# Tuning a minibinder against a clostridial MerR-type protein

The target is an HTH merR-type domain-containing protein from Clostridium: MSHFEPIHQVPAKLGLTSSTLRHWEEKMLFHSQRDPQSGWRIYNTEALQRVLLVLLLRELDIPIRSVKIVLDSADPQIATKIINEKIYLVNTFQF

The starting binder has 90 residues: QNSSSLIFYLKVFAILLKAAEKKDSKRFVILLGLFLAVLKFKAKGASDEETAKAVDDIIEDFEKELDEADSAKEIIEALMEVAKKLLKSQ

Predicted complex (target, then binder):
């Protein structure tokens, strides 16, 4: 049980509340699993990769529906378009 | 299947690295470094537990690096070197 501590705690160490993680999971951005012995949520490597991508895109103020498009498409050209549009807008408005 | 997923995340990493240069945010660079670390461990076939341990260790290392780094530029350059090695290893 305690040897799973990093796998349970990493989202909290990233500053993510249970409420935020549930909201993002409800939006189908990633899935957690339950440890059948402890009942704790587990974020396997795939889920952790997706959580970090969601965090990065949200730090750029990309709306959740666009984040989902990036994740669902798994297409780097779609990701490029969405991210570049946001980078361009930030540079334009920050003068 | 796994190699096409890795390619997607590597290409997204490269785009986000350009965003990191413009955003100039130490927090964003830390998150990007963690993103790359998870990708590296996926490429090696590491277990979920090994990957979580590595992320936890890197969070601690980045806290030290932030104390020593003069700017996000130094951290971005280090991330570029790691990413170049990962891309060359396929």
């Amino acid at each position: 049980m305690s040897h799973f501590e990093p796998i349970h705690q990493v989202p909290a160490k990233l500053g993510l509340t249970s409420s935020t993680l549930r909201h993002w999971e409800e939006k189908m951005l990633f899935h957690s699993q339950r440890d059948p012995q402890s009942g704790w949520r587990i974020y396997n490597t795939e889920a952790l990769q997706r959580v970090l991508l969601v965090l990065l895109l949200r730090e750029l103020d990309i709306p959740i529906r666009s984040v989902k498009i990036v994740l669902d498409s798994a297409d780097p050209q779609i990701a490029t378009k969405i991210i570049n549009e946001k980078i361009y807008l930030v540079n334009t408005f920050q003068f | 299947q796994n190699s096409s997923s890795l390619i997607f995340y590597l290409k997204v990493f490269a785009i986000l690295l350009k965003a990191a240069e413009k955003k100039d945010s130490k927090r964003f660079v830390i998150l990007l470094g963690l993103f790359l670390a998870v990708l590296k461990f996926k490429a090696k076939g590491a277990s979920d537990e090994e990957t979580a341990k590595a992320v936890d260790d890197i969070i601690e290392d980045f806290e030290k690096e932030l104390d020593e780094a003069d700017s996000a530029k130094e951290i971005i350059e280090a991330l570029m070197e790691v990413a170049k090695k990962l891309l060359k290893s396929q």

The site is mostly helical. Target Leu52, Leu53, Leu56, Leu60 and Ile83 offer a hydrophobic surface, bordered by polar Lys13, Thr45, Gln49 and Glu59. All structures and binding effects here are computed, not measured. Each design is compared with the parent sequence, the best so far.

## L34A/V38A/D48S

Binder Leu34 and Val38 rest on target Leu52, while Asp48 hydrogen-bonds to target Thr45. If we can only afford predicted improvements, does this design qualify?

Result: It doesn't; predicted binding falls sharply. No reliable pose emerges, perhaps because shorter side chains leave the leucine uncovered.

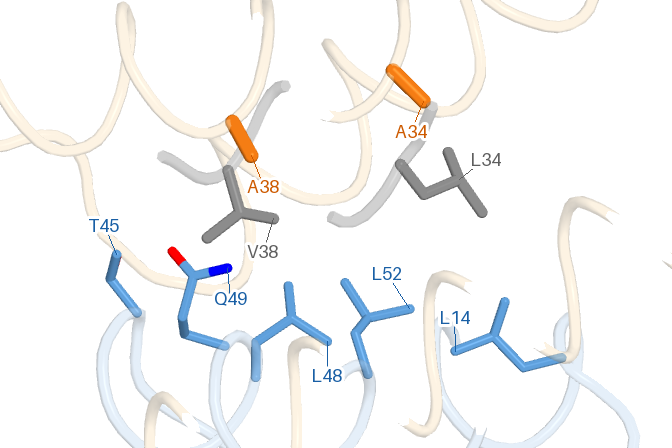
V38A and L34A, overlaid on the parent's pose near target Leu48 and Leu52, with old side chains gray, new ones orange and target residues blue. The close-ups each come from a single predicted structure, whose polar contacts are dashed; only those that persist from model to model count as bonds in the text.

## F8M/R27K

Binder Phe8 lies against target Ala74, Asp75 and Pro76, and Arg27 forms a salt bridge with target Glu59. Which way does predicted affinity shift?

Result: Downward, by a lot. Met8 touches only Pro76, Lys27 finds no stable partner, and binder Lys42 loses its salt bridge. The ring's breadth and arginine's reach may both matter.

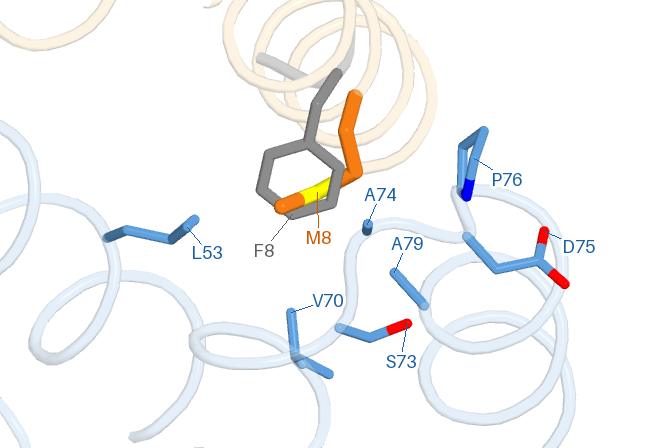
F8M beside target Ala74, Asp75 and Pro76.

## L16Y/L39K

Binder Leu16 contacts target Leu56 and Ile83, and Leu39 meets target Gln49. What is the expected outcome?

Result: Likely much impaired, with no dependable pose. A bulky phenol and a new charge may fit poorly where leucines sat.

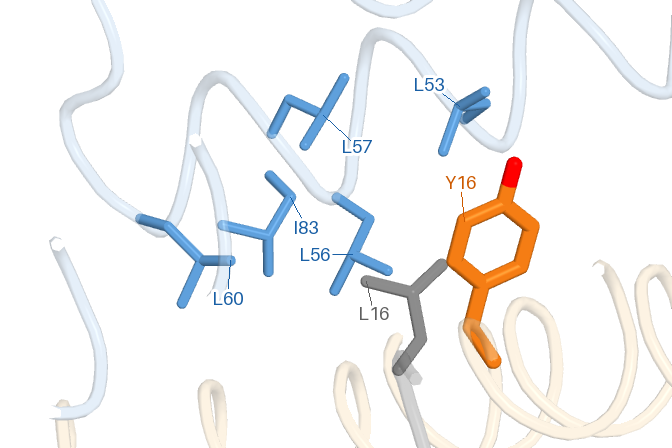
L16Y among target Leu56, Leu60 and Ile83.

## L16M/K42L/D48E

Binder Leu16 bridges target Leu56 and Ile83, Lys42 pairs with target Glu46, and Asp48 bonds to target Thr45. Is this variant predicted to bind more strongly?

Result: No, it appears far weaker. The binder shifts, and Met16 trades Ile83 for target Leu57 and Leu60. Leu42 only grazes target Gln49 and Glu48 has no lasting contact, so lost polar anchoring may contribute.

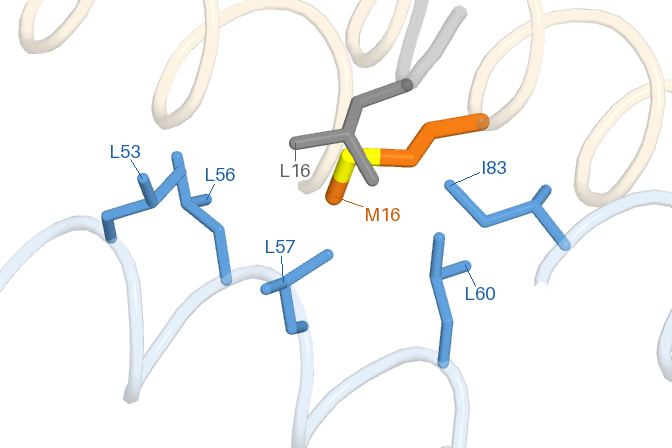
L16M near target Leu56, Leu57 and Leu60.

## V12A/I15N/T51Q

Binder Ile15 sits on target Thr80 and Ile83. Val12 brushes target Leu53 and Ala79, and Thr51 brushes target Thr45. Does this design earn a place in our budget?

Result: It doesn't; predicted binding drops steeply and the pose is uncertain. Polar asparagine against hydrophobic Ile83 is a plausible culprit.

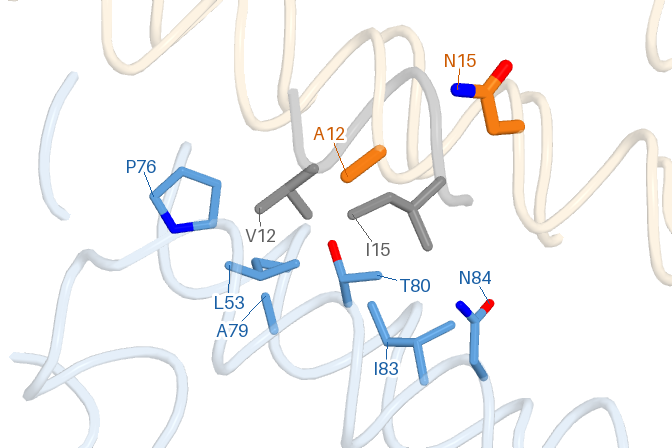
I15N and V12A, overlaid on the parent's pose near target Ala79, Thr80 and Ile83.

## K11Q/K42R/T51I

Binder Lys11 touches target Pro76, Lys42 pairs with target Glu46, and Thr51 skims target Thr45. Where does predicted affinity move?

Result: In neither direction. Gln11 keeps Pro76, Arg42 keeps the salt bridge and hydrogen-bonds to target Gln49, and Ile51 settles on Thr45. Binder Asp48 loses its bonds to Thr45, possibly offsetting any gain.

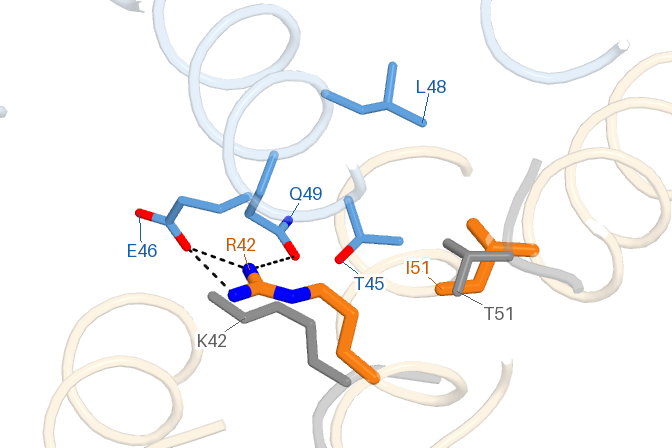
K42R and T51I beside target Thr45, Glu46 and Gln49.

## K11E/K42R

Again, binder Lys11 starts on target Pro76 and Lys42 on target Glu46. How should this pair compare with the parent sequence?

Result: Likely comparable. Glu11 still touches Pro76, suggesting that contact needs no particular charge. Arg42 lies along target Thr45, Glu46 and Gln49 without a salt bridge.

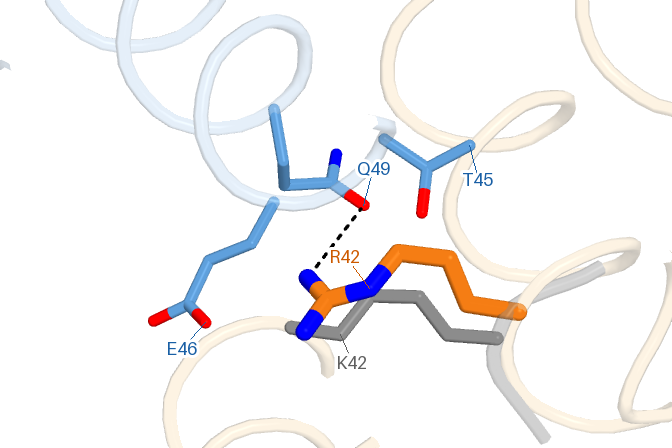
K42R with target Thr45, Glu46 and Gln49.

## I15V/A52G/V55L

Binder Ile15 covers target Thr80 and Ile83, Ala52 meets target Pro6 and Ile7, and Val55 meets target Val10. Is stronger binding predicted?

Result: Yes, it appears stronger, and this becomes the parent sequence. Val15 and Leu55 keep their partners. Gly52 hardly reaches the target, but binder Thr51 now contacts Ile7. The third helix may seat better, though no substitution can be credited alone.

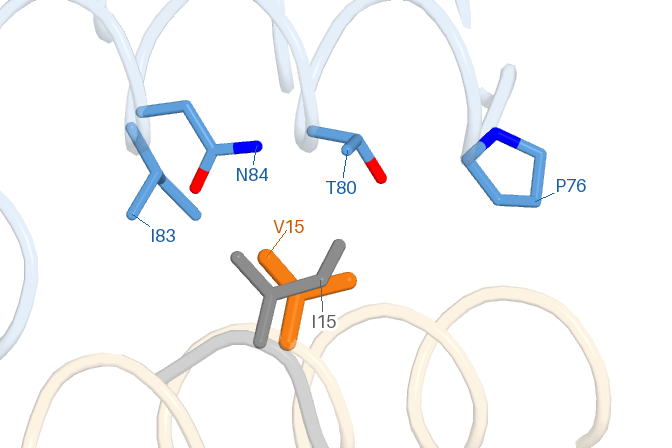
I15V against target Thr80 and Ile83.

## L39I/G52A

Binder Leu39 leans on target Gln49, while Gly52 only skims target Pro6 and Ile7. Does this design make the cut?

Result: It doesn't; predicted binding falls a long way. Neither new residue holds a contact, and binder Asp48 and Thr51 lose Ile7. The starting design accommodated Ala52, so suspicion leans toward isoleucine, whose branching near the backbone may fit poorly.

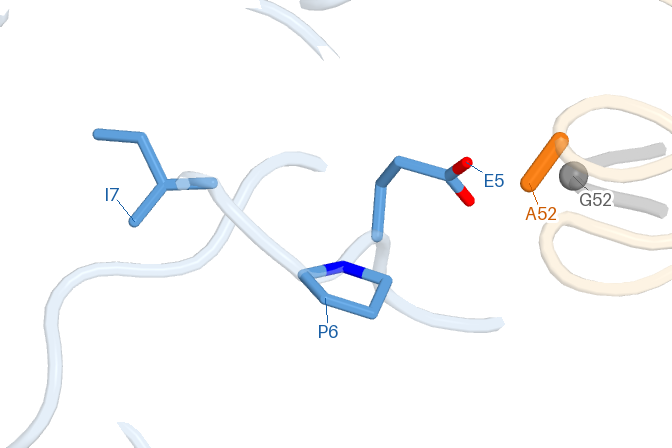
G52A near target Pro6 and Ile7.

## L34G/F35V/S47Q

Binder Leu34 contacts target Leu14, Phe35 spans target Leu52, Leu53 and Leu56, and loop residue Ser47 grazes target Thr45. Which direction does predicted affinity take?

Result: Steeply downward, without a credible pose. Removing the ring probably hollows out the hydrophobic interface, and glycine may loosen the helix.

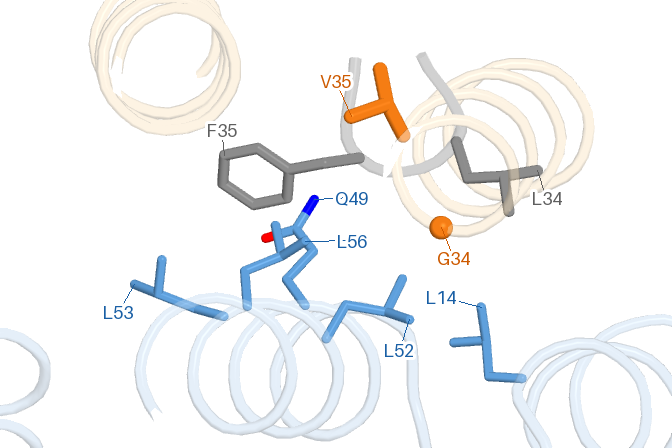
F35V and L34G near target Leu14, Leu52, Leu53 and Leu56.

## V15L/D56N

Binder Val15 rests on target Thr80 and Ile83, and Asp56 forms a salt bridge with target Lys13. What outcome should we expect?

Result: Likely comparable binding, so the parent sequence stays. Leu15 also reaches target Ala79, while Asn56 hydrogen-bonds to Lys13 and the backbone of target Pro6. Both appear to be workable stand-ins.

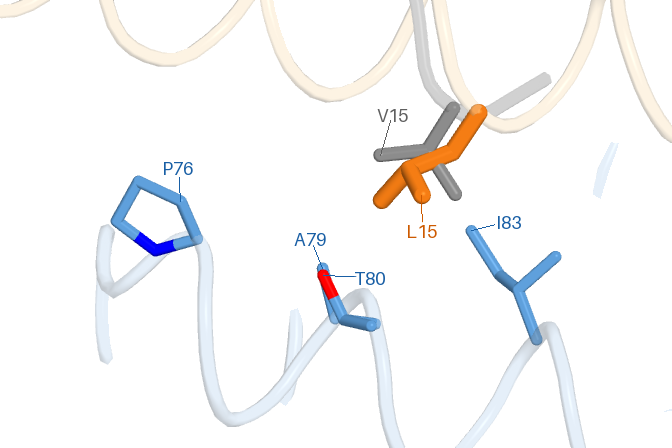
V15L beside target Ala79, Thr80 and Ile83.

## K22A/L39I

Binder Lys22 lies across target Ile87, and Leu39 against target Gln49. Is this variant predicted to bind more tightly?

Result: No, it appears much weaker, with no trustworthy pose. L39I is again involved, though alanine also lacks the long carbon chain that covered Ile87.

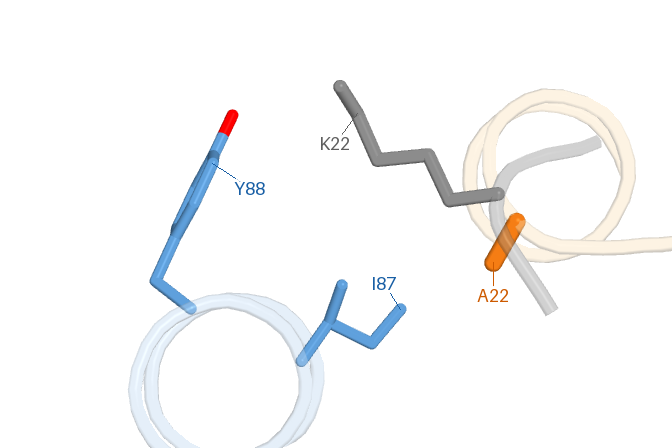
K22A, overlaid on the parent's pose near target Ile87 and Tyr88.

## R27W/G52I

Binder Arg27 pairs with target Glu59, and Gly52 sits close to target Pro6 and Ile7. Is this design worth the budget?

Result: It isn't; predicted binding plunges and no convincing pose is found. Tryptophan cannot form the salt bridge, and isoleucine may crowd the target.

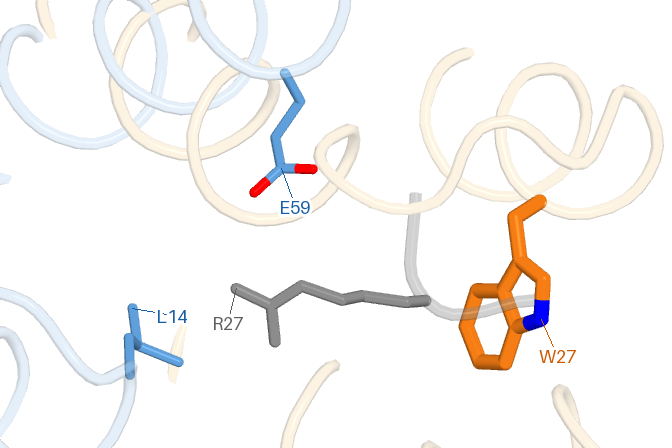
R27W, overlaid on the parent's pose near target Leu14 and Glu59.

## K42R/D70P

Binder Lys42 forms a salt bridge with target Glu46, while Asp70 occupies a loop with no persistent target contact. How does predicted affinity shift?

Result: Upward, giving a new parent sequence. Arg42 hydrogen-bonds to target Gln49, and binder Ile59 gains target Lys13. Pro70 stays off the interface but may stiffen its loop. Earlier designs with K42R were flat, so arginine alone cannot claim the gain.

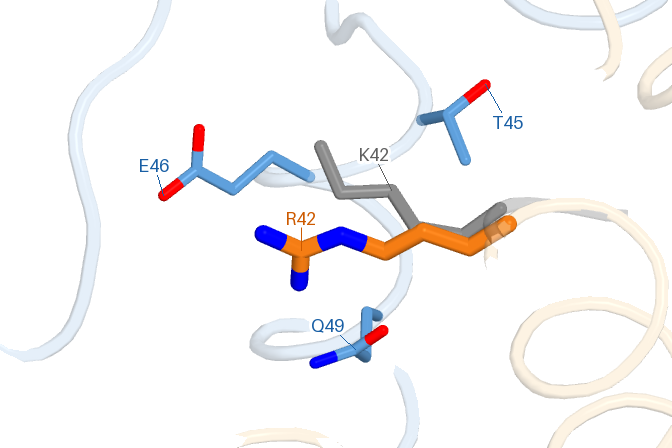
K42R near target Thr45, Glu46 and Gln49.

## S5V/K11E/L39I

Binder Ser5 has no regular partner, Lys11 touches target Pro76, and Leu39 touches target Gln49. What is expected relative to the parent sequence?

Result: Likely much impaired. The binder moves, none of the new residues holds the target, and Arg42 stops resting on Gln49. K11E was tolerated earlier, which points again toward L39I.

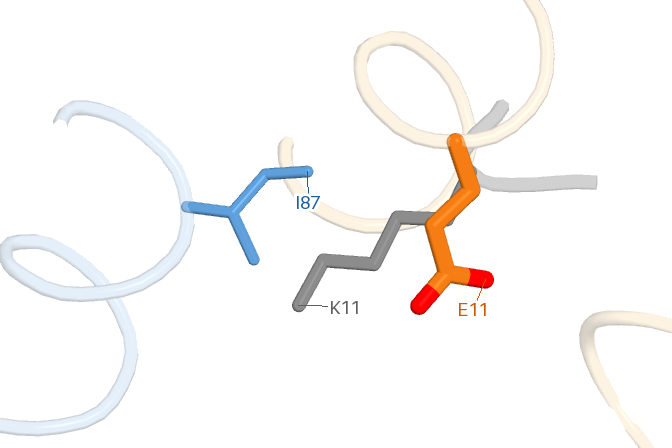
K11E, with the parent overlaid on the new pose and target Ile87 shown.

## K18E/T51I

Binder Lys18 makes no lasting target contact, and Thr51 rests on target Ile7. Does the prediction show stronger binding?

Result: No, it appears far weaker. Ile51 switches to target Thr45, Glu18 remains unengaged, and binder Arg42 no longer rests on target Gln49. An earlier design tolerated T51I, and these contacts don't fully explain the drop.

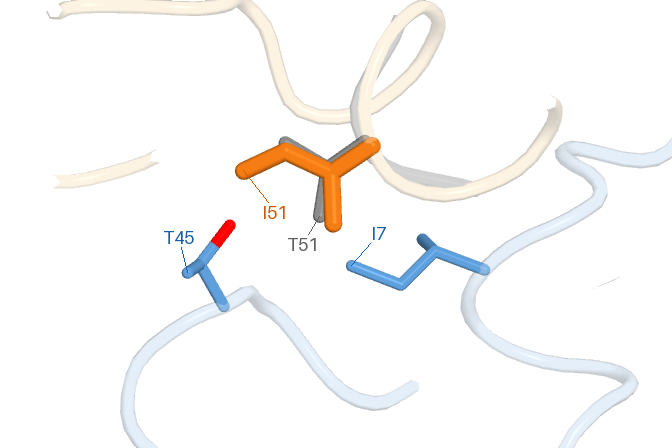
T51I with target Ile7 and Thr45.

## S5V/K23L/D56L

Binder Ser5 is unengaged, Lys23 touches target Leu60 and bonds to the backbone of target Glu59, and Asp56 pairs with target Lys13. Does this design qualify as an improvement?

Result: It doesn't; predicted binding is flat. Val5 stays free, Leu23 keeps only Leu60, and Leu56 covers target Pro6, Gln9 and Val10. New hydrophobic contact may balance the lost polar bonds.

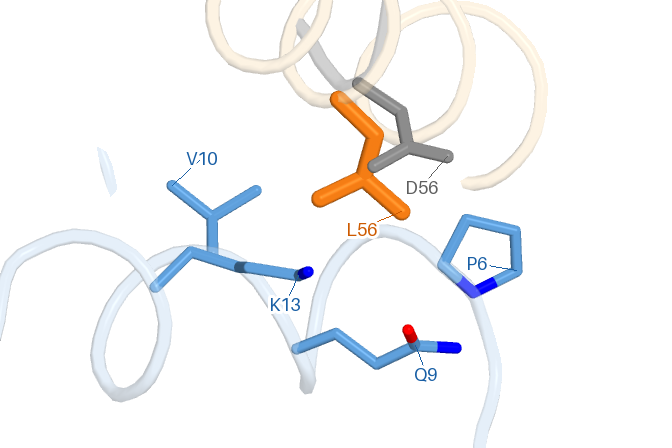
D56L near target Pro6, Gln9, Val10 and Lys13.

## What this target wants

The best design carries I15V/K42R/A52G/V55L/D70P, with a confidently modelled interface and better predicted binding than the start: QNSSSLIFYLKVFAVLLKAAEKKDSKRFVILLGLFLAVLKFRAKGASDEETGKALDDIIEDFEKELDEAPSAKEIIEALMEVAKKLLKSQ

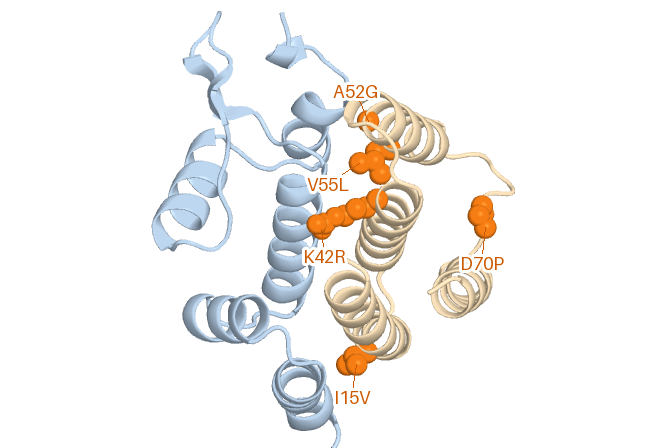
The final complex, with the target pale blue, the binder pale orange and changed side chains as orange spheres.

Substitutions always came in groups, so single-position lessons are inferences. The predictions favor a hydrophobic center, with binder Leu16, Phe28, Leu31, Leu32 and Phe35 around target Leu56, supported by Leu34 and Val38. They also favor Phe8 near target Pro76 and an aliphatic residue at binder position 15 against target Ile83.

At the rim, the models favor binder Arg27 against target Glu59, and Leu39 with a long basic residue at position 42 near target Gln49. The third helix does best with Gly52 and Leu55 together, while binder position 56 accepts charged, polar or hydrophobic side chains.

The predictions argue against shrinking the central hydrophobic residues, putting a polar group at binder position 15 or adding bulk at 52. Even conservative swaps deserve caution: every design that replaces binder Leu16, Arg27 or Leu39 is predicted to bind far more weakly.